Client: Which surface of the target does this antibody Fv cover? The target is a PPOX class probable F420-dependent enzyme from Actinomycetes.

Target sequence: MTADDRHLAFLAEHRWGVLATVKRDGRPQLSNVGYAYDPAQRLFRVSVTADRAKTRNLLADPRVTLHVSSPDFWSWVAVEGTAELTPVAADPHDATVDELVAYYRGVSGEHEDWDDYRRAMVADRRLVVRFAPTHTYGQLSG

Starting design: VH: QVQLVQSGAEVKKPGASVKVSCKAFGYNIQQGHMHWVRQAPGQGLEWVGWIDGLYGSTRYAQKFQGRVTMTRDTSISTAYMELSRLRSDDTAVYYCARYFDLQGELDASWGQGTMVTVSS VL: DIQMTQSPSSVSASVGDRVTIACQASQYISNELNWYQQRPGKAPQLLIYKASTLASGVPSRFSGSGSGTDFTLTINSLQPEDFATYYCQQRYSSVRTFGGGTKLEIK

Backbone model:
């Protein structure tokens, strides 16, 4: 089992991390995010709103890093990738909202009111950031 | 294993407000929904509402609309239910219950309940 | 709101008996029906979800059936620990509603 395989396995077992995007001046912009990792597709997904700084940064520079720590802080992994952004949710049944539903299921299970969730995704102007892992590094205790 | 620990019993006068807390252990409070259910002495269960742990959206039973507010503070893994303009018929045990439905497998865990007594 | 009607409101039975409890919804709810057990002085516990799926750790003497508007909880070979109040609940609407409960008493 390679180091990358162990890193990706750790990321598959977690749901929360710090997303780093690159500002115009080159300084990282950091924010807490939930994420979903699909091992079969080797694809990370993060739900964001169109108006956030992280989203604007990714439109200008698609390089992304996600940092995830265990709750006790002794294990951590960073994963790098190049972001692709879906269109902004525009209709409760468009492809972006379908992907946001799938994302929510992966992170939080069934929503108690999917129709309300779909409407909220459009109202919030949400979209999905996707990236495949290009490099990982970290420390796994244990 | 999920564990929900609720705040202690409250005695309130009519017209006051009460805020019941529910601290979650053994899972990330942002996964799934927290429901609130009450039970008046000798009576059945009555659903009050739910809050989405991930985004904080809420749904309330019609009879509580305008009097109930549900929140959660993810930094301390705690959900809250606040009920205002209390009446004597709000006297009940108030339960929190975590629901998590992943791929058709429902997990539900209940707190121990909080007695709220409203009396003049 | 979807109204849930349980019958009977109470039943007396002996250890070893077979007991059936009914729950009827005021409108179609597919199989989105849960059953809960509440022992005296305790919080409710999930017993069955999706009308017929046993929750983790629930003995096989419990079973649920039904779809649409009419649902049944069955307890085969009643045990001393089964004396409790049982509630149905629909989860079809985002506004959840419970039945009035059925109290199961030991003779």
């Amino acid at each position: 089992m390679t180091a990358d395989d162990r890193h990706l396995a750790f990321l598959a077992e977690h749901r929360w991390g710090v997303l780093a995007t690159v500002k115009r001046d080159g300084r990282p912009q950091l924010s807490n995010v939930g994420y979903a990792y699909d091992p079969a597709q080797r694809l990370f997904r993060v739900s964001v709103t169109a108006d956030r700084a992280k989203t604007r940064n990714l439109l200008a520079d698609p390089r992304v890093t996600l940092h995830v720590s265990s709750p006790d802080f002794w294990s951590w992994v960073a994963v790098e990738g190049t972001a692709e952004l879906t269109p902004v949710a525009a209709d409760p049944h468009d492809a972006t909202v379908d992907e946001l539903v799938a994302y929510y299921r992966g992170v939080s299970g069934e929503h108690e009111d999917w129709d309300d969730y779909r409407r909220a995704m459009v109202a919030d102007r949400r979209l999905v950031v996707r990236f495949a892992p290009t490099h990982t590094y970290g420390q796994l205790s244990g | 294993q999920v564990q929900l620990v609720q705040s202690g019993a409250e005695v309130k006068k009519p017209g006051a407000s009460v805020k019941v807390s529910c601290k979650a252990f053994g899972y990330n409070i942002q996964q799934g929904h927290m429901h609130w259910v009450r039970q008046a002495p000798g009576q059945g269960l009555e659903w009050v509402g739910w809050i989405d742990g991930l985004y904080g959206s809420t749904r309330y039973a019609q009879k509580f609309q305008g009097r109930v507010t549900m929140t959660r503070d993810t930094s301390i893994s705690t959900a809250y239910m606040e009920l205002s303009r209390l009446r004597s018929d709000d006297t009940a045990v108030y339960y929190c219950a975590r629901y998590f439905d992943l791929q058709g497998e429902l997990d539900a865990s209940w707190g121990q309940g909080t007695m709220v007594t409203v009396s003049s | 709101d979807i109204q849930m009607t349980q019958s009977p409101s109470s039943v007396s039975a002996s250890v070893g008996d077979r007991v059936t409890i009914a729950c009827q919804a005021s409108q179609y709810i597919s199989n989105e029906l849960n059953w809960y057990q509440q022992r005296p002085g305790k919080a409710p516990q999930l017993l069955i979800y999706k009308a017929s799926t046993l929750a983790s750790g629930v003995p096989s003497r419990f079973s649920g059936s039904g779809s649409g508007t009419d649902f049944t909880l069955t307890i085969n070979s009643l045990q001393p620990e089964d004396f409790a109040t049982y509630y149905c609940q629909q989860r079809y609407s985002s506004v959840r509603t419970f039945g009035g409960g059925t109290k199961l008493e030991i003779k």

Consultant: It covers a loop, the helices on either side of it and a few neighbouring residues. Every structure and every change in binding here comes from computation, with no measurement behind it. Numbering runs sequentially along each chain rather than by an antibody scheme. Binder residues carry the label heavy or light, and the rest are the target's. Each mutant is compared with the parent, the best design so far.

Client: What does heavy D52I do?

Consultant: The predicted effect is negative. In the parent, this CDR-H2 aspartate hydrogen-bonds to the target's Y104 and H111 and rests against Y104. The mutant cannot be placed reliably on the target, but an isoleucine side chain cannot form those bonds, which is a likely cost.

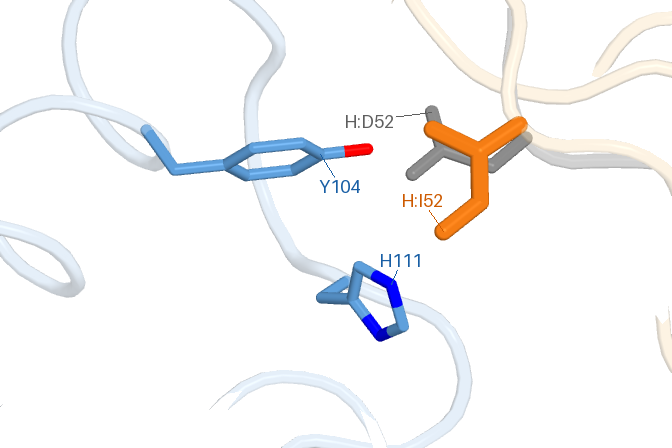
Heavy D52I is shown with the old side chain in gray, the new one in orange and target residues Y104 and H111 in blue. Dashes in these pictures mark polar contacts in a single prediction; some don't hold up in repeat predictions, and the text doesn't count them.

Client: And heavy F100N?

Consultant: It ranks worse. The phenylalanine, in CDR-H3, lies over S108 and G109, where a target helix runs into the loop. The mutant's contacts are uncertain, though a small polar amide would probably cover that stretch less well than a flat ring.

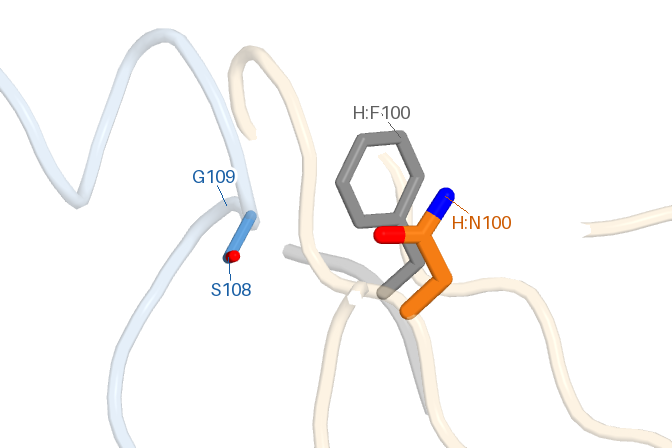
Heavy F100N appears beside target residues S108 and G109.

Client: What about heavy Q30R + heavy Q31E?

Consultant: The pair comes out behind in the prediction. In the parent's CDR-H1, heavy Q30 leans on W16 and bonds through its backbone to S108, while heavy Q31 hydrogen-bonds to the backbone of V107. Both swaps introduce charge, but they arrive together and yield no dependable structure, so neither can be singled out.

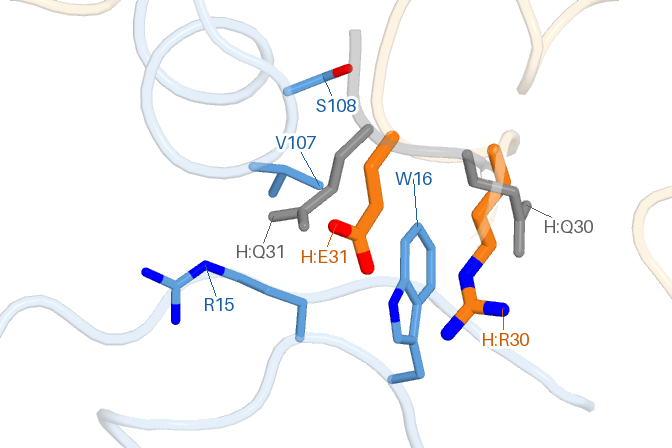
Heavy Q30R + heavy Q31E is laid onto the parent's pose near target residues R15, W16, V107 and S108.

Client: How does heavy W50H fare?

Consultant: Predicted affinity falls. This CDR-H2 tryptophan spans H111, E112 and D113 of the target loop. Where the histidine would settle is unclear, but its smaller ring presumably cannot cover the same surface.

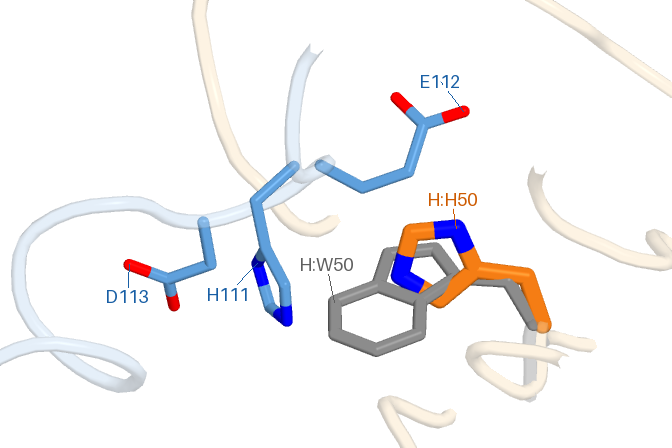
Heavy W50H is overlaid on the parent's pose with target residues H111, E112 and D113.

Client: And heavy Y99L?

Consultant: That is a predicted loss. The CDR-H3 tyrosine only grazes E112, and the mutant has no trustworthy placement, so the contacts do not explain the result.

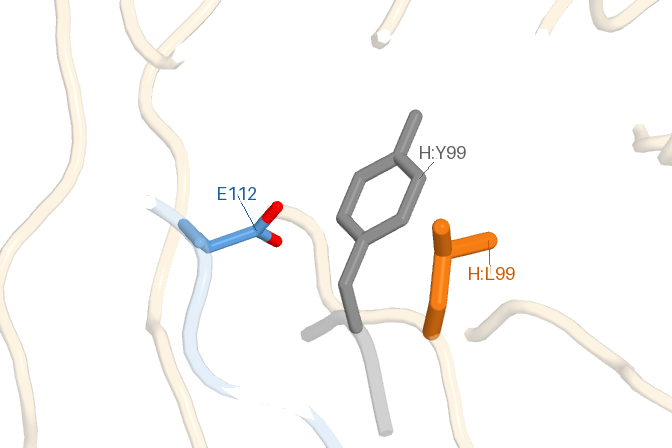
Heavy Y99L is superimposed on the parent's pose near target E112.

Client: What happens with light R96K?

Consultant: Predicted affinity rises sharply, and this mutant becomes the parent. Arginine and lysine at this CDR-L3 position both sit against E112 and form a salt bridge with it, so the contacts alone do not account for the gain. Lysine's compact charged tip may fit more easily around a glutamate that several binder side chains share.

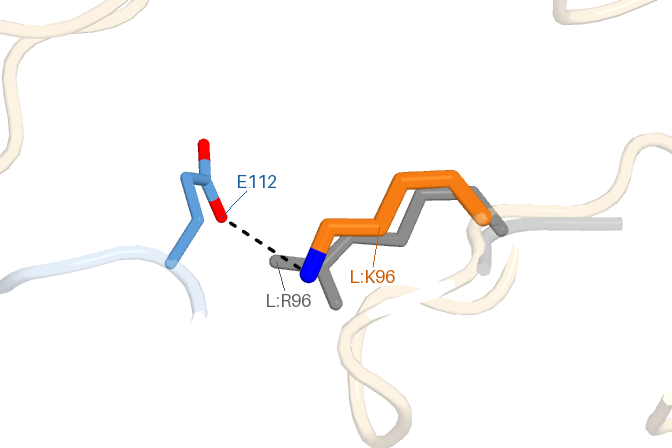
Light R96K is shown with target E112.

Client: How about heavy D52W?

Consultant: It ranks worse than the new parent. Tryptophan keeps a hydrogen bond to Y104 and presses against Y104, H111, Y117 and A120, but gives up the aspartate's bond to H111. Heavy Y55 gains contacts with A120 and D124, while heavy N28 and heavy Q30 leave W16, and heavy Q30 loses its backbone bond to S108. The bulky ring seems to add packing at the expense of more useful contacts.

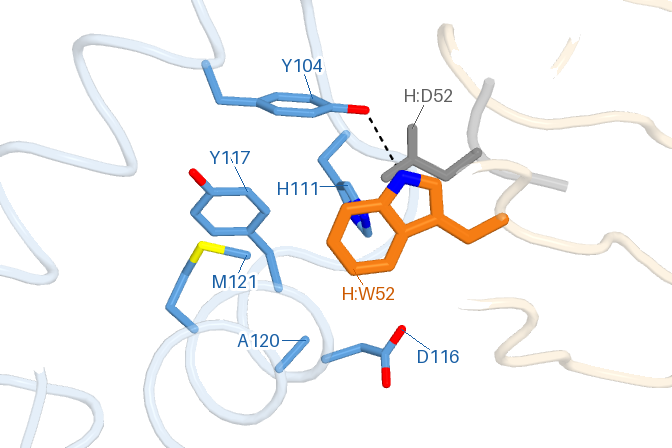
Heavy D52W is drawn among target residues Y104, H111, D116, Y117, A120 and M121.

Client: And heavy H33S + heavy D52M?

Consultant: This mutant comes out far behind in the prediction. The CDR-H1 histidine lies against H111 and E112 and bonds to the E112 backbone, whereas serine touches and bonds to E112 alone. Methionine meets H111 and E112 but lacks the aspartate's bonds to Y104 and H111. The binder also shifts: heavy L102 reaches G109 and light K96 bonds to the E112 backbone, while heavy N28 and heavy Q30 lose their contacts. A disrupted polar network is a plausible cause, with each swap's share unknown.

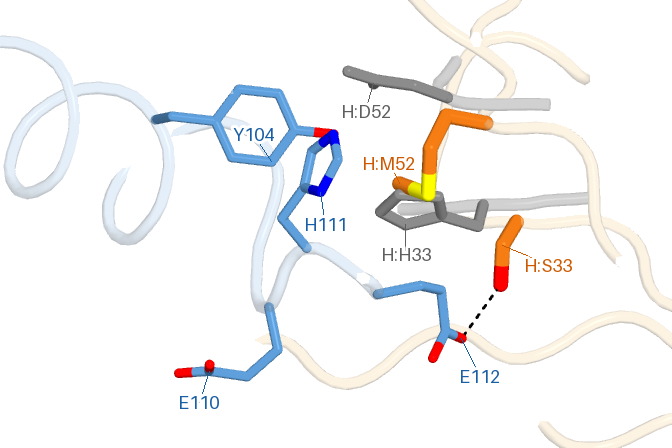
Heavy H33S + heavy D52M is shown with target residues Y104, E110, H111 and E112.

Client: What does heavy N28Q do?

Consultant: Predicted affinity is essentially unchanged, so the parent stays. Either amide at this CDR-H1 position rests on W16, which suggests there is room for the extra length. A hydrogen bond that the parent makes from heavy Y55 to S47 disappears without an evident net cost.

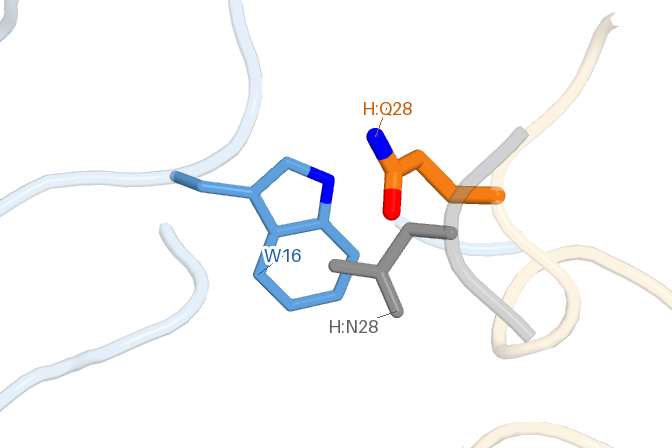
Heavy N28Q appears next to target W16.

Client: And light R91H?

Consultant: The predicted effect is strongly negative. The CDR-L3 arginine forms a salt bridge with E112. Histidine still touches that glutamate and hydrogen-bonds to it, but is shorter and mostly uncharged at neutral pH. A hydrogen bond is apparently a poor substitute for the charge pair here.

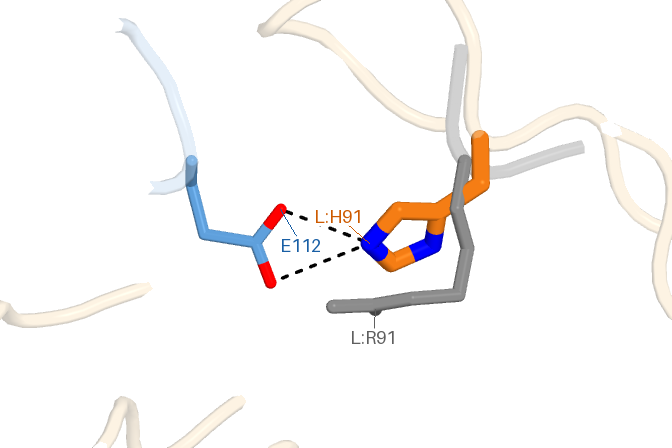
Light R91H is drawn beside target E112.

Client: What about heavy Q31E + light K96R?

Consultant: It ranks far worse. Heavy Q31 lies against W16 and bonds to the V107 backbone, while the glutamate instead forms a salt bridge with R15 and a hydrogen bond to W16. Light R96 keeps the lysine's packing and salt bridge with E112. Since that swap undoes a large predicted gain, it is the likelier culprit, though this mutant does not separate the two.

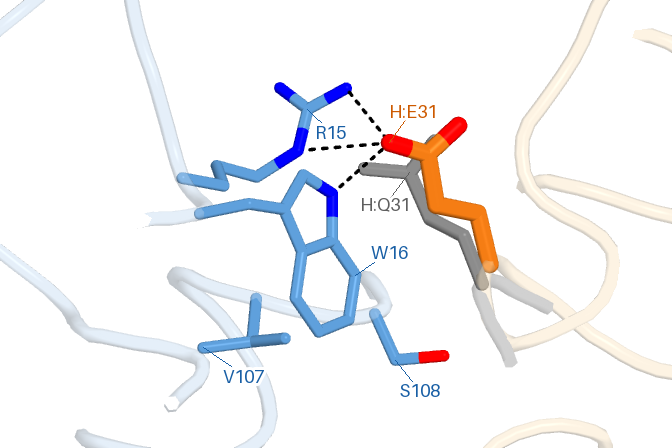
Heavy Q31E is shown with target residues R15, W16, V107 and S108.

Client: And heavy Q31E + heavy D101E?

Consultant: This pair comes out ahead in the prediction, and both swaps pass into the parent. Heavy E31 trades the V107 bond for a salt bridge with R15 and a hydrogen bond to W16, while still resting on that ring. In CDR-H3, heavy E101 keeps the aspartate's packing and backbone-to-backbone bond with E110. Elsewhere, the heavy G32 backbone bonds to S108, heavy L54 meets S108 and heavy L102 meets R15. Pairing an acid with R15 is an appealing explanation, but neither swap appears alone, so the credit belongs to the pair.

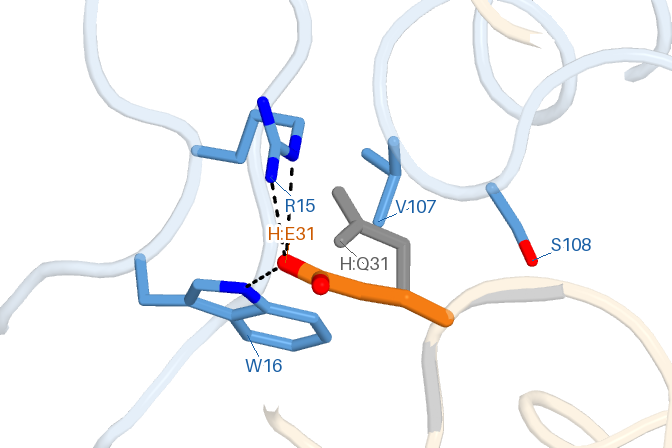
Target residues R15, W16, V107 and S108 are drawn around heavy Q31E.

Client: How does heavy H33Q fare?

Consultant: Predicted affinity falls steeply. Glutamine touches E112 and bonds to Y104, but loses the histidine's contact with H111 and its bond to the E112 backbone. Heavy D52 also stops bonding to H111, heavy L54 leaves S108 and heavy L102 leaves G109. The ring probably both holds the target loop and organizes its neighbours, which would also fit the mutant carrying serine here.

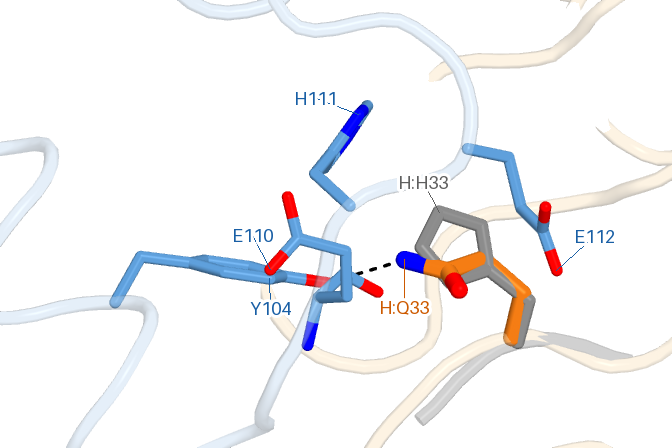
Heavy H33Q appears with target residues Y104, E110, H111 and E112.

Client: And heavy L102F?

Consultant: It brings a predicted gain and becomes the parent. The CDR-H3 leucine touches R15, G106 and G109, and phenylalanine keeps only R15 and G106. No new partner explains the gain, though a flat ring may lie more snugly against the arginine and the exposed glycine backbone.

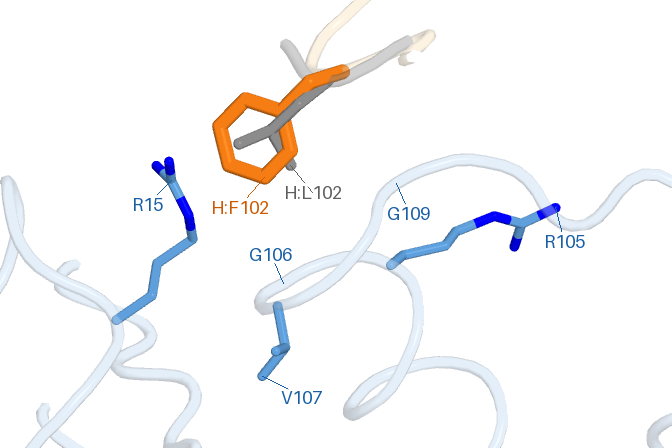
Heavy L102F is shown among target residues R15, R105, G106, V107 and G109.

Client: Which design is best overall?

Consultant: The one carrying heavy Q31E + heavy D101E + heavy L102F + light R96K. It ranks far better than the start, and its interface is predicted with confidence.

Final design: VH: QVQLVQSGAEVKKPGASVKVSCKAFGYNIQEGHMHWVRQAPGQGLEWVGWIDGLYGSTRYAQKFQGRVTMTRDTSISTAYMELSRLRSDDTAVYYCARYFEFQGELDASWGQGTMVTVSS VL: DIQMTQSPSSVSASVGDRVTIACQASQYISNELNWYQQRPGKAPQLLIYKASTLASGVPSRFSGSGSGTDFTLTINSLQPEDFATYYCQQRYSSVKTFGGGTKLEIK

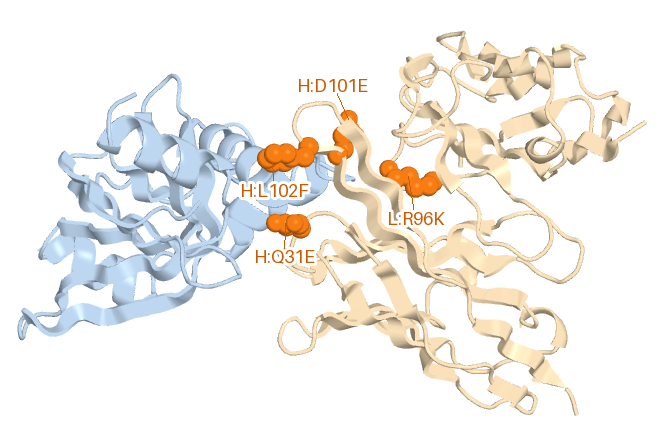
The whole final complex has the target in pale blue, the binder in pale orange and the side chains that differ from the start as orange spheres.

Client: So what does this target want from a binder?

Consultant: The predictions favor positive charge facing the acidic loop: arginine at light 91 and lysine at light 96 for E112, with heavy R59, never varied here, pairing with D113. They favor rings along that loop, namely heavy H33, heavy W50 and heavy F100, and a small polar heavy D52 bonding to Y104 and H111. Near R15, they prefer phenylalanine to leucine at heavy 102, and support glutamate at heavy 31 in company with heavy E101. Heavy 28 accepts either amide.

They argue against shrinking those rings or heavy Y99, putting hydrophobic side chains at heavy 52, or removing the charge at light 91. They also warn against treating similar residues as interchangeable, since arginine and lysine at light 96 make the same kinds of contact yet differ widely in predicted affinity.